# Changing a minibinder one residue at a time

The target is an HTH asnC-type domain-containing protein from Pseudomonadota.

Target sequence: MPKITTNRRPAGGQQQHLLALLRRNARESTASLARKLGVARTTVQERIRRLERDGVIAGYTVRVSDGFARQRITAQVLINVDPKAGERVIRELDARPWVRAVYALSGVFDYEVRIEGASTEEIDRSLDAIGRIDGIQRTQTSIVLSVKFER

Starting minibinder sequence: GPRRIPQPALDLLMIQLALIARQTPDPEEARRQAQRTLDRFLADHLGIEDPDEIGISDEEATEAMRLAAAGDKEGFSAYVQRLFAERQ

Computed backbone of the complex, before any changes:
């Protein structure tokens, strides 16, 4: 019977299992992760570091309670952009911390821009700032009225 | 006890209706979008699965948009609360 000992590439299922555990609780201890995965603690540490080095784990963040986040307003802004201005428009959006995401789209709009603000007045100012960026040709904004679920 | 729409939800609805009025040049399309938005919003808060059961009229959608576009926060809130109460 062949002896299978490798640390180079875990089976796809084990990598997905580690990521699922971390998605559920990124602060879970190495010992607990190791027990759940059936591996040594040092193996968990090595796998996490590799996932980070390889960019599979792009970063960590926090989810705030609904009570604290209740004052945050989210808007979706669909935009068309002059092709010659695309990179500059993206850089200008990236420079603003209240811009939370930008997605390149297929279809009639070129990008989806997600913004957040603590008040309706902040959202309005942010929409005005986006509208003033040279190269943006059309915008269509929707306010997130409620979140039905997120995964 | 009588149910009321929370004010934060009304504030978001007001922004959305004001945006529809501003960004939709065709008044009939703006009215249809406002109508759809109001139907879904009220259905959600009433626990009704089918928004078509709400039945926001052309006149109701137009008035809600007018109040939103005018920035009449108190008038808008009172108006939508009345639409909500009428369907309970």
């Amino acid at each position: 019977m062949p002896k299978i000992t490798t640390n180079r590439r875990p089976a796809g299922g084990q990598q997905q299992h580690l990521l699922a555990l971390l998605r559920r609780n990124a602060r879970e201890s190495t010992a607990s992760l190791a027990r759940k995965l059936g591996v040594a603690r040092t193996t968990v540490q090595e796998r996490i570091r590799r996932l980070e080095r390889d960019g599979v784990i792009a970063g960590y963040t926090v989810r705030v309670s609904d009570g604290f986040a209740r004052q945050r307003i989210t808007a979706q802004v669909l935009i068309n952009v002059d092709p010659k201005a695309g990179e500059r428009v993206i850089r200008e959006l990236d420079a603003r911390p209240w811009v939370r995401a930008v997605y390149a789209l297929s279809g009639v709009f070129d990008y989806e821009v997600r913004i957040e603000g603590a008040s309706t007045e902040e959202i309005d100012r942010s929409l005005d700032a986006i509208g003033r960026i040279d190269g943006i040709q059309r915008t269509q904004t929707s306010i997130v009225l409620s979140v039905k679920f997120e995964r | 006890g009588p149910r009321r729409i929370p004010q934060p939800a009304l504030d978001l609805l007001m922004i959305q209706l004001a945006l529809i009025a501003r960004q939709t040049p065709d008044p009939e399309e703006a009215r249809r979008q406002a109508q759809r938005t109001l139907d879904r919003f009220l259905a959600d808060h009433l626990g009704i699965e089918d928004p078509d059961e709400i039945g926001i009229s052309d006149e109701e959608a137009t008035e809600a948009m007018r109040l939103a576009a005018a920035g009449d926060k108190e008038g808008f809130s009172a108006y939508v609360q009345r639409l909500f109460a009428e369907r309970q």

Every binder–target structure here is a computed model, and every binding outcome is a prediction rather than a measurement.

## Trial 1

What happens when Q23E puts a carboxylate in place of an amide on the binder's first helix?

Computed binding goes up. Gln23 already lies against the target's Gln140 and Thr141 and hydrogen-bonds to the Thr141 backbone. Glu23 keeps all of this and adds hydrogen bonds to the target's Thr139 and Thr141 side chains, whose hydroxyls are plausibly good donors for a carboxylate. The binder's Gln16 also gains a bond to the Thr141 backbone. This variant becomes the parent sequence, the basis for further changes and comparisons.

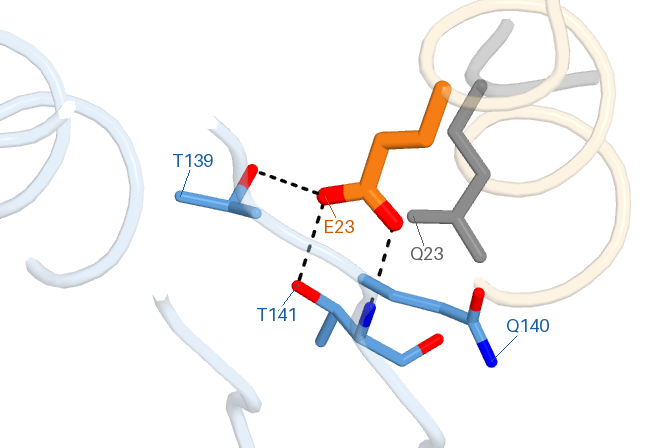
Q23E, with the old side chain in gray, the new one in orange, and target residues Thr139, Gln140 and Thr141 in blue. The close-ups each come from a single predicted structure, whose polar contacts are dashed; some don't hold up in repeat predictions, and the text doesn't count them.

## Trial 2

How does the design respond to an aromatic ring one helical turn earlier, with L19F?

It is predicted to bind much more weakly. Phe19 meets the same target residues as Leu19, namely Leu127, Thr141 and Ile143. However, the binder's Glu23 loses its hydrogen bond to target Thr139 and its close fit against Gln140 and Thr141, suggesting that the ring is accommodated at its neighbor's expense. Leu19 stays.

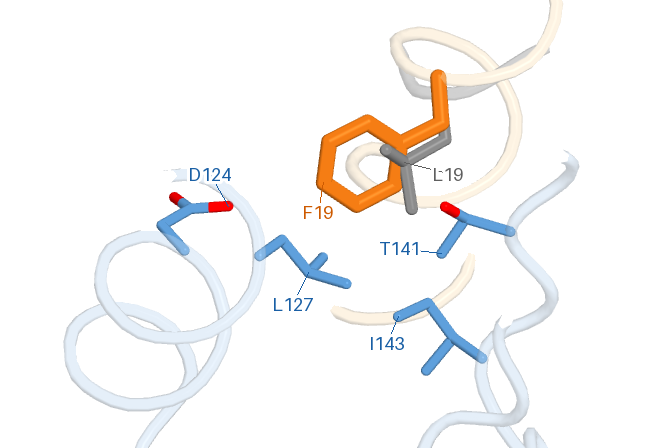
L19F beside target residues Asp124, Leu127, Thr141 and Ile143.

## Trial 3

D11E lengthens an acidic side chain on the first helix. What follows?

Computed binding is essentially unchanged. Asp11 only grazes the target's Thr120, and Glu11 does the same. The charge is preserved and the extra reach finds no new partner. The parent sequence keeps Asp11.

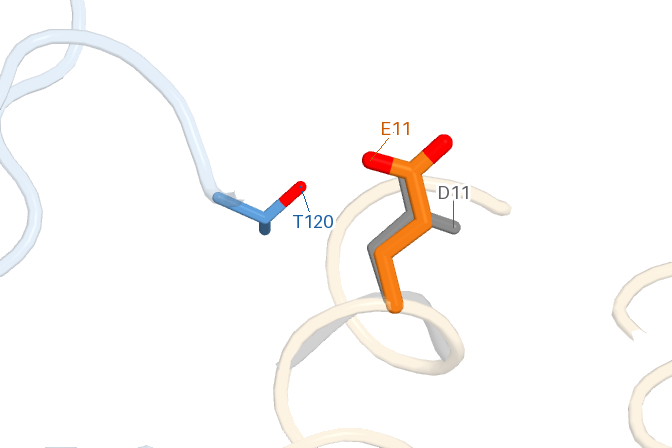
D11E near the target's Thr120.

## Trial 4

What is the effect of E23D, which keeps the charge on a shorter side chain?

The change is expected to reduce affinity. Glu23 hydrogen-bonds to the target's Thr139 and Thr141 and rests against Gln140, whereas Asp23 makes no lasting contact with the target. The carboxylate apparently needs glutamate's extra methylene to reach this strand, and Glu23 is retained.

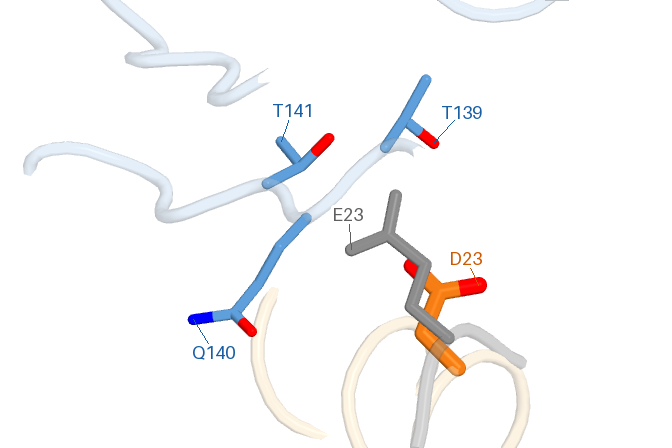
E23D with target residues Thr139, Gln140 and Thr141.

## Trial 5

I20T exchanges a hydrophobic residue on the first helix for a smaller, polar one. How does it fare?

The variant is predicted to bind more tightly. Neither Ile20 nor Thr20 is in consistent contact with the target, so the contacts do not explain the gain. Thr20 joins Glu23 in the parent sequence.

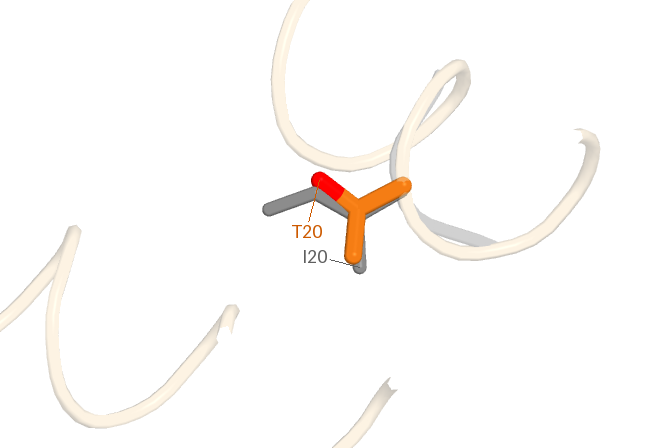
I20T, with no target residue close enough to be drawn.

## Trial 6

What does E23H do by replacing the carboxylate with an imidazole ring?

Computed binding goes down sharply. His23 holds none of Glu23's contacts with the target's Thr139, Gln140 and Thr141, and the binder's Gln16 loses its bond to the Thr141 backbone. Histidine can form hydrogen bonds, but its ring probably cannot place them where glutamate does. The change is discarded.

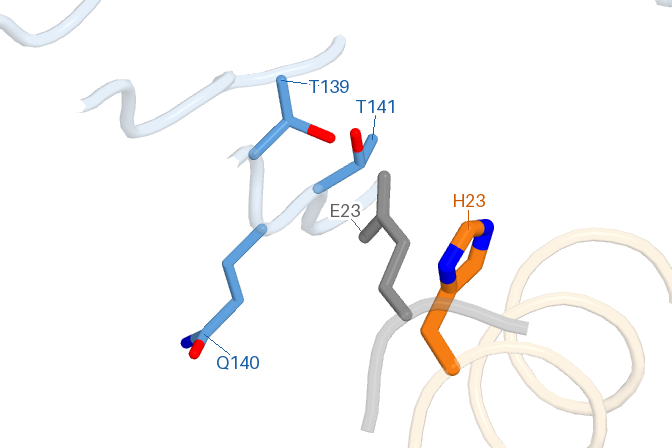
E23H alongside the target's Thr139, Gln140 and Thr141.

## Trial 7

L13Y introduces a phenol ring on the first helix. What is the predicted result?

The calculation disfavors it. Tyr13, like Leu13, only brushes the target's Leu145, while the binder's neighboring Leu12 loses its contact with that residue. The larger side chain seems to disturb an existing hydrophobic contact without supplying a replacement. Leu13 remains.

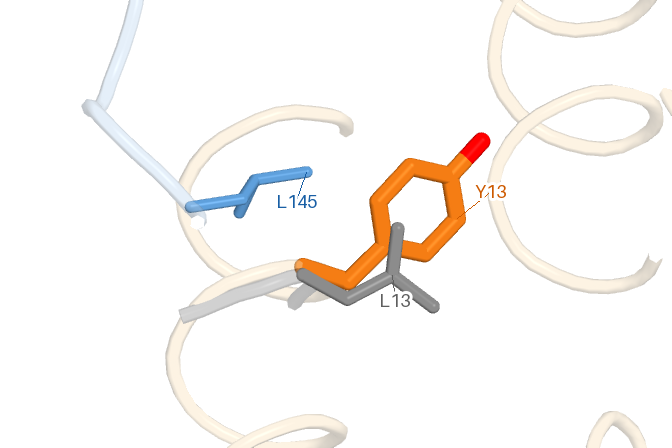
L13Y near target residue Leu145.

## Trial 8

What happens when Q16L replaces an amide in the first helix with a branched hydrocarbon?

Affinity is expected to fall steeply. Gln16 hydrogen-bonds to the target backbone at Thr141 and Ile143 and leans on Ile143. Leu16 keeps only the nonpolar contact.

Other binder residues shift too: Leu12 leaves the target's Ile73, and Ile15 trades the target's Thr120 and Ile143 for Ile123 and Asp124. A new salt bridge from binder Lys73 to target Glu121 does not make up the difference. This trial alone cannot separate the cost of the lost bonds from that of the rearrangement. Gln16 is kept.

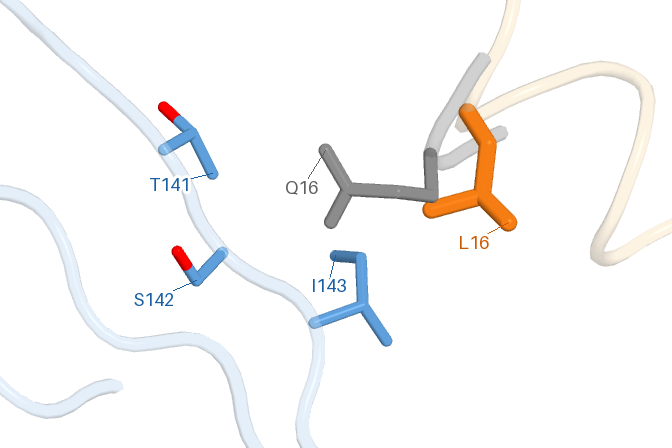
Q16L with target residues Thr141, Ser142 and Ile143.

## Trial 9

I15L moves the branch point of a side chain on the first helix. How does binding respond?

The change is expected to enhance affinity. Ile15 touches the target's Thr120 and Ile143, and Leu15 keeps these while also reaching Ile123 and Asp124 on the target helix. The binder's Arg22 gains a salt bridge to Asp124 as well. Branching farther from the backbone likely fits better between the target's helix and strand. The parent sequence now carries Leu15, Thr20 and Glu23.

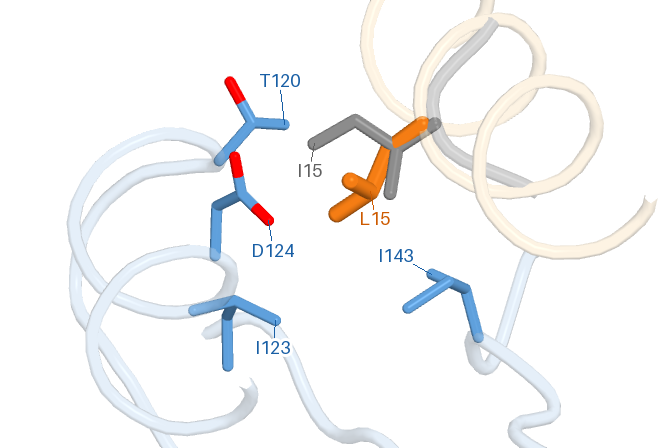
I15L among target residues Thr120, Ile123, Asp124 and Ile143.

## Trial 10

How does Q16W fare, with a large ring system that can donate a hydrogen bond?

It is strongly disfavored by the calculation. Trp16 still bonds to the target's Thr141 backbone and lies against Ser142 and Ile143, but Gln16's bond to the Ile143 backbone is gone. The rigid indole may be too bulky to sit comfortably against this strand, even though it touches more of it. The parent sequence is unaltered.

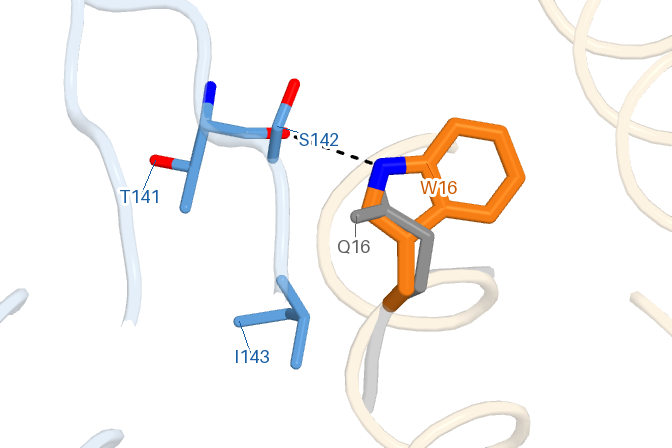
Q16W beside the target's Thr141, Ser142 and Ile143.

## Trial 11

What comes of L19T, which makes this first-helix position smaller and more polar?

Computed binding stays about level. Leu19 contacts the target's Leu127, Thr141 and Ile143, while Thr19 reaches only Thr141. Taken with L19F, this suggests that the position tolerates lost hydrophobic contact much better than added bulk. With no gain from the change, Leu19 is retained.

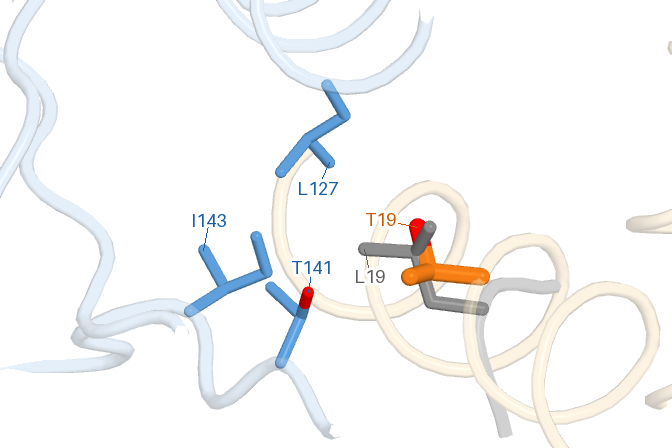
L19T with target residues Leu127, Thr141 and Ile143.

## Trial 12

L15H places a polar ring against the target helix. What does the calculation predict?

The design is predicted to bind more weakly. His15 touches the target's Thr120, Ile123, Asp124 and Ile143, just as Leu15 does, and adds a hydrogen bond to Asp124. Stripping water from a polar ring to set it beside isoleucines probably costs more than that bond returns. Leu15 stays.

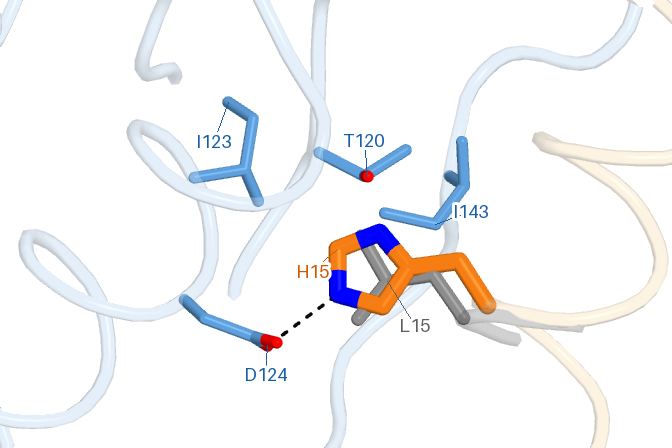
L15H among the target's Thr120, Ile123, Asp124 and Ile143.

## Trial 13

What does Q16L do now that the parent sequence contains Leu15 and Thr20?

Computed binding goes down again, though less severely. Leu16 contacts the target's Ile143 and Leu145 but cannot make Gln16's bonds to the backbone. The binder's Leu12 leaves the target's Ile73, Ile143 and Leu145 for Thr120. Target Glu121 gains a salt bridge with binder Lys73, but also comes close to the negative charge of binder Asp11. In both backgrounds, then, Leu16 unsettles Leu12, which may contribute to the loss. The change is not kept.

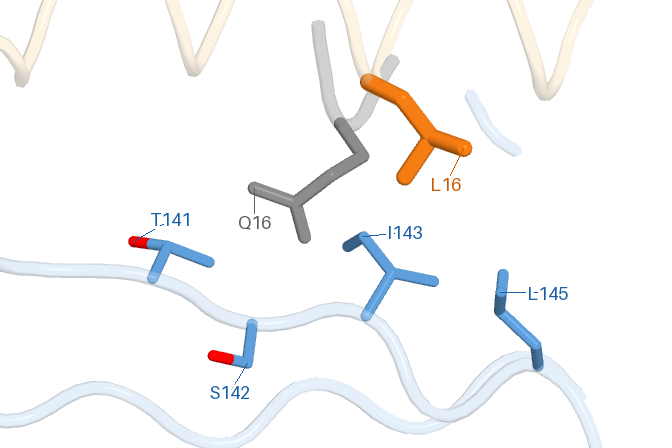
Q16L beside target residues Thr141, Ser142, Ile143 and Leu145.

## Trial 14

Q16A trims the same side chain to a methyl group. What is the outcome?

Predicted affinity is about the same. Ala16 still touches the target's Ile143, but the hydrogen bonds to the Thr141 and Ile143 backbone disappear. Those bonds therefore look dispensable, and the penalties for leucine and tryptophan more likely arise from shape and bulk near the strand. The parent sequence keeps Gln16.

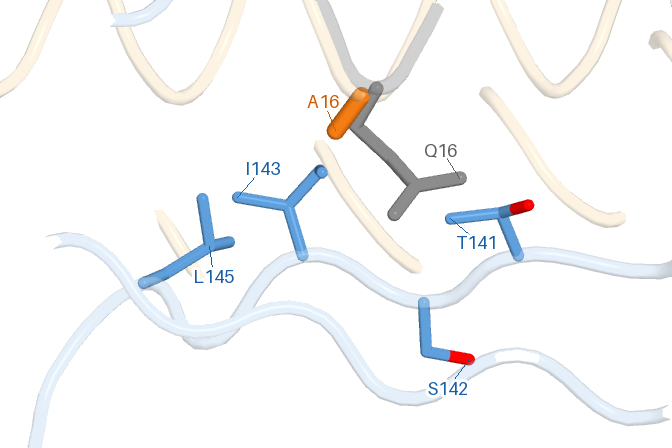
Q16A with the target's Thr141, Ser142, Ile143 and Leu145.

## Trial 15

How does binding respond when L12Y puts an aromatic side chain early in the first helix?

The change is expected to reduce affinity greatly. Tyr12 occupies the same hydrophobic target patch as Leu12, formed by Ile73, Ile143 and Leu145. Elsewhere, binder Gln16 loses its bonds to the target backbone and binder Asp44 loses its salt bridge to target Lys148, although binder Lys73 gains one to target Glu121. Such scattered effects suggest that the larger ring shifts how the whole binder sits. Leu12 remains.

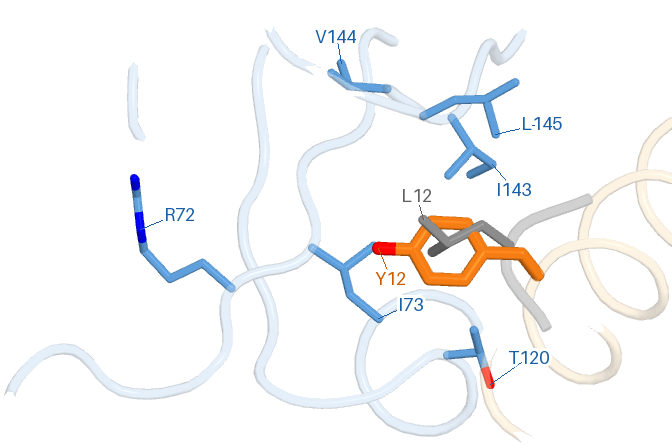
L12Y among target residues Arg72, Ile73, Thr120, Ile143, Val144 and Leu145.

## Trial 16

E23Q restores the starting residue in the current parent sequence. What happens?

The variant is predicted to bind more weakly. Gln23 still rests on the target's Gln140 and Thr141 and bonds to the Thr141 backbone, but the bonds to the Thr139 and Thr141 side chains are lost. Binder Gln16 also gives up its bond to the Thr141 backbone, and binder Leu15 its contact with target Asp124. This largely mirrors the first trial and supports a pairing of carboxylate with hydroxyls. Glu23 stays.

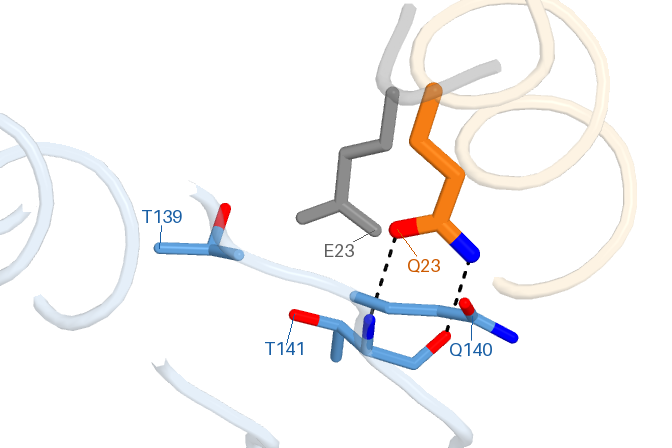
E23Q near target residues Thr139, Gln140 and Thr141.

## Trial 17

What is the effect of F41R, which swaps an aromatic residue for a charged one on the binder's second helix?

Computed binding drops a long way. Phe41 makes only glancing contact with the target's Leu145, and Arg41 lies more fully against it, so the contacts do not account for the loss. Phenylalanine may support the binder's own fold, or a charge may be costly in these nonpolar surroundings. Phe41 is retained.

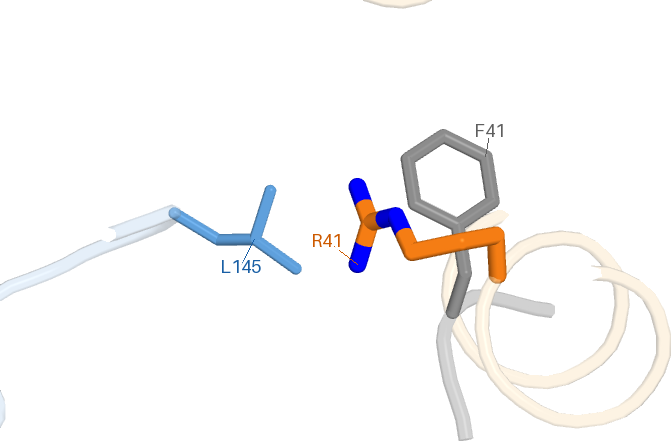
F41R beside the target's Leu145.

## Trial 18

How does the design fare when E23I offers the target strand a branched, nonpolar side chain?

The calculation strongly disfavors it. The Ile23 side chain cannot reproduce Glu23's hydrogen bonds to the target's Thr139 and Thr141, and it finds no stable contact of its own. Binder Leu15 also loses target Asp124, and binder Leu19 loses target Thr141, suggesting that Glu23 helps seat this stretch of helix. The change is discarded.

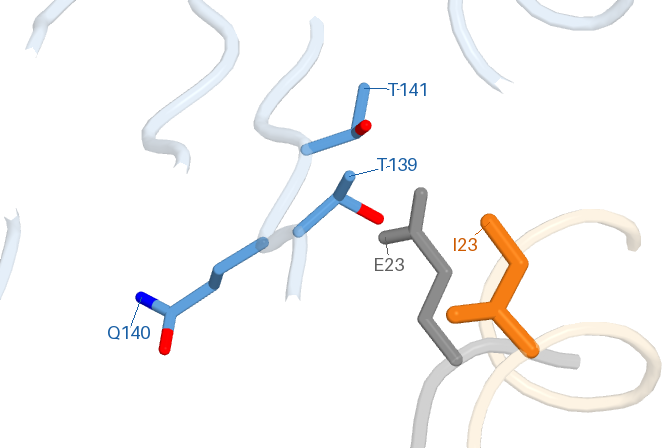
E23I with target residues Thr139, Gln140 and Thr141.

## The final design and what the predictions favor

The best design combines I15L, I20T and Q23E, and it is predicted to bind far more tightly than the starting minibinder, with a confidently modeled interface.

Final sequence: GPRRIPQPALDLLMLQLALTARETPDPEEARRQAQRTLDRFLADHLGIEDPDEIGISDEEATEAMRLAAAGDKEGFSAYVQRLFAERQ

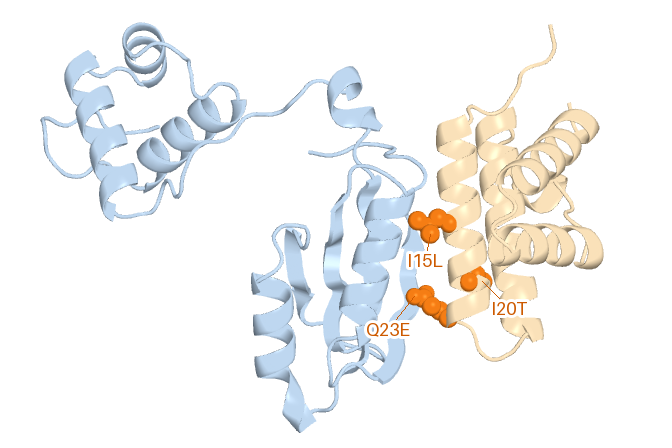
The whole final complex, with the target in pale blue, the binder in pale orange and the side chains that differ from the start as orange spheres.

The predictions favor a binder helix that lays aliphatic side chains on the hydrophobic surface around the target's Ile143. Binder Leu12 covers the side toward target Ile73 and Leu145, while Leu15 and Leu19 span the gap to the target helix running from Thr120 to Leu127. Leucine is preferred over tyrosine at position 12 and over isoleucine or histidine at 15, and position 19 also accepts threonine.

At binder position 23, the predictions favor glutamate, which appears to have both the reach and the chemistry for the target's Thr139 and Thr141. Position 16 suits either glutamine, which bonds to the target backbone, or a small alanine. Threonine is favored over isoleucine at 20, for reasons the contacts do not reveal. Salt bridges from binder Arg22 to target Asp124 and from binder Asp44 to target Lys148 complete the modeled interface, though neither is tested directly.

The calculations argue against the larger aromatic side chains tried at binder positions 12, 13, 16 and 19, against leucine at 16 and arginine at 41, and against every tested replacement for Glu23. Many of these changes also disturb other residues' contacts, so the predictions tend to favor side chains that fit their own site while leaving their neighbors in place.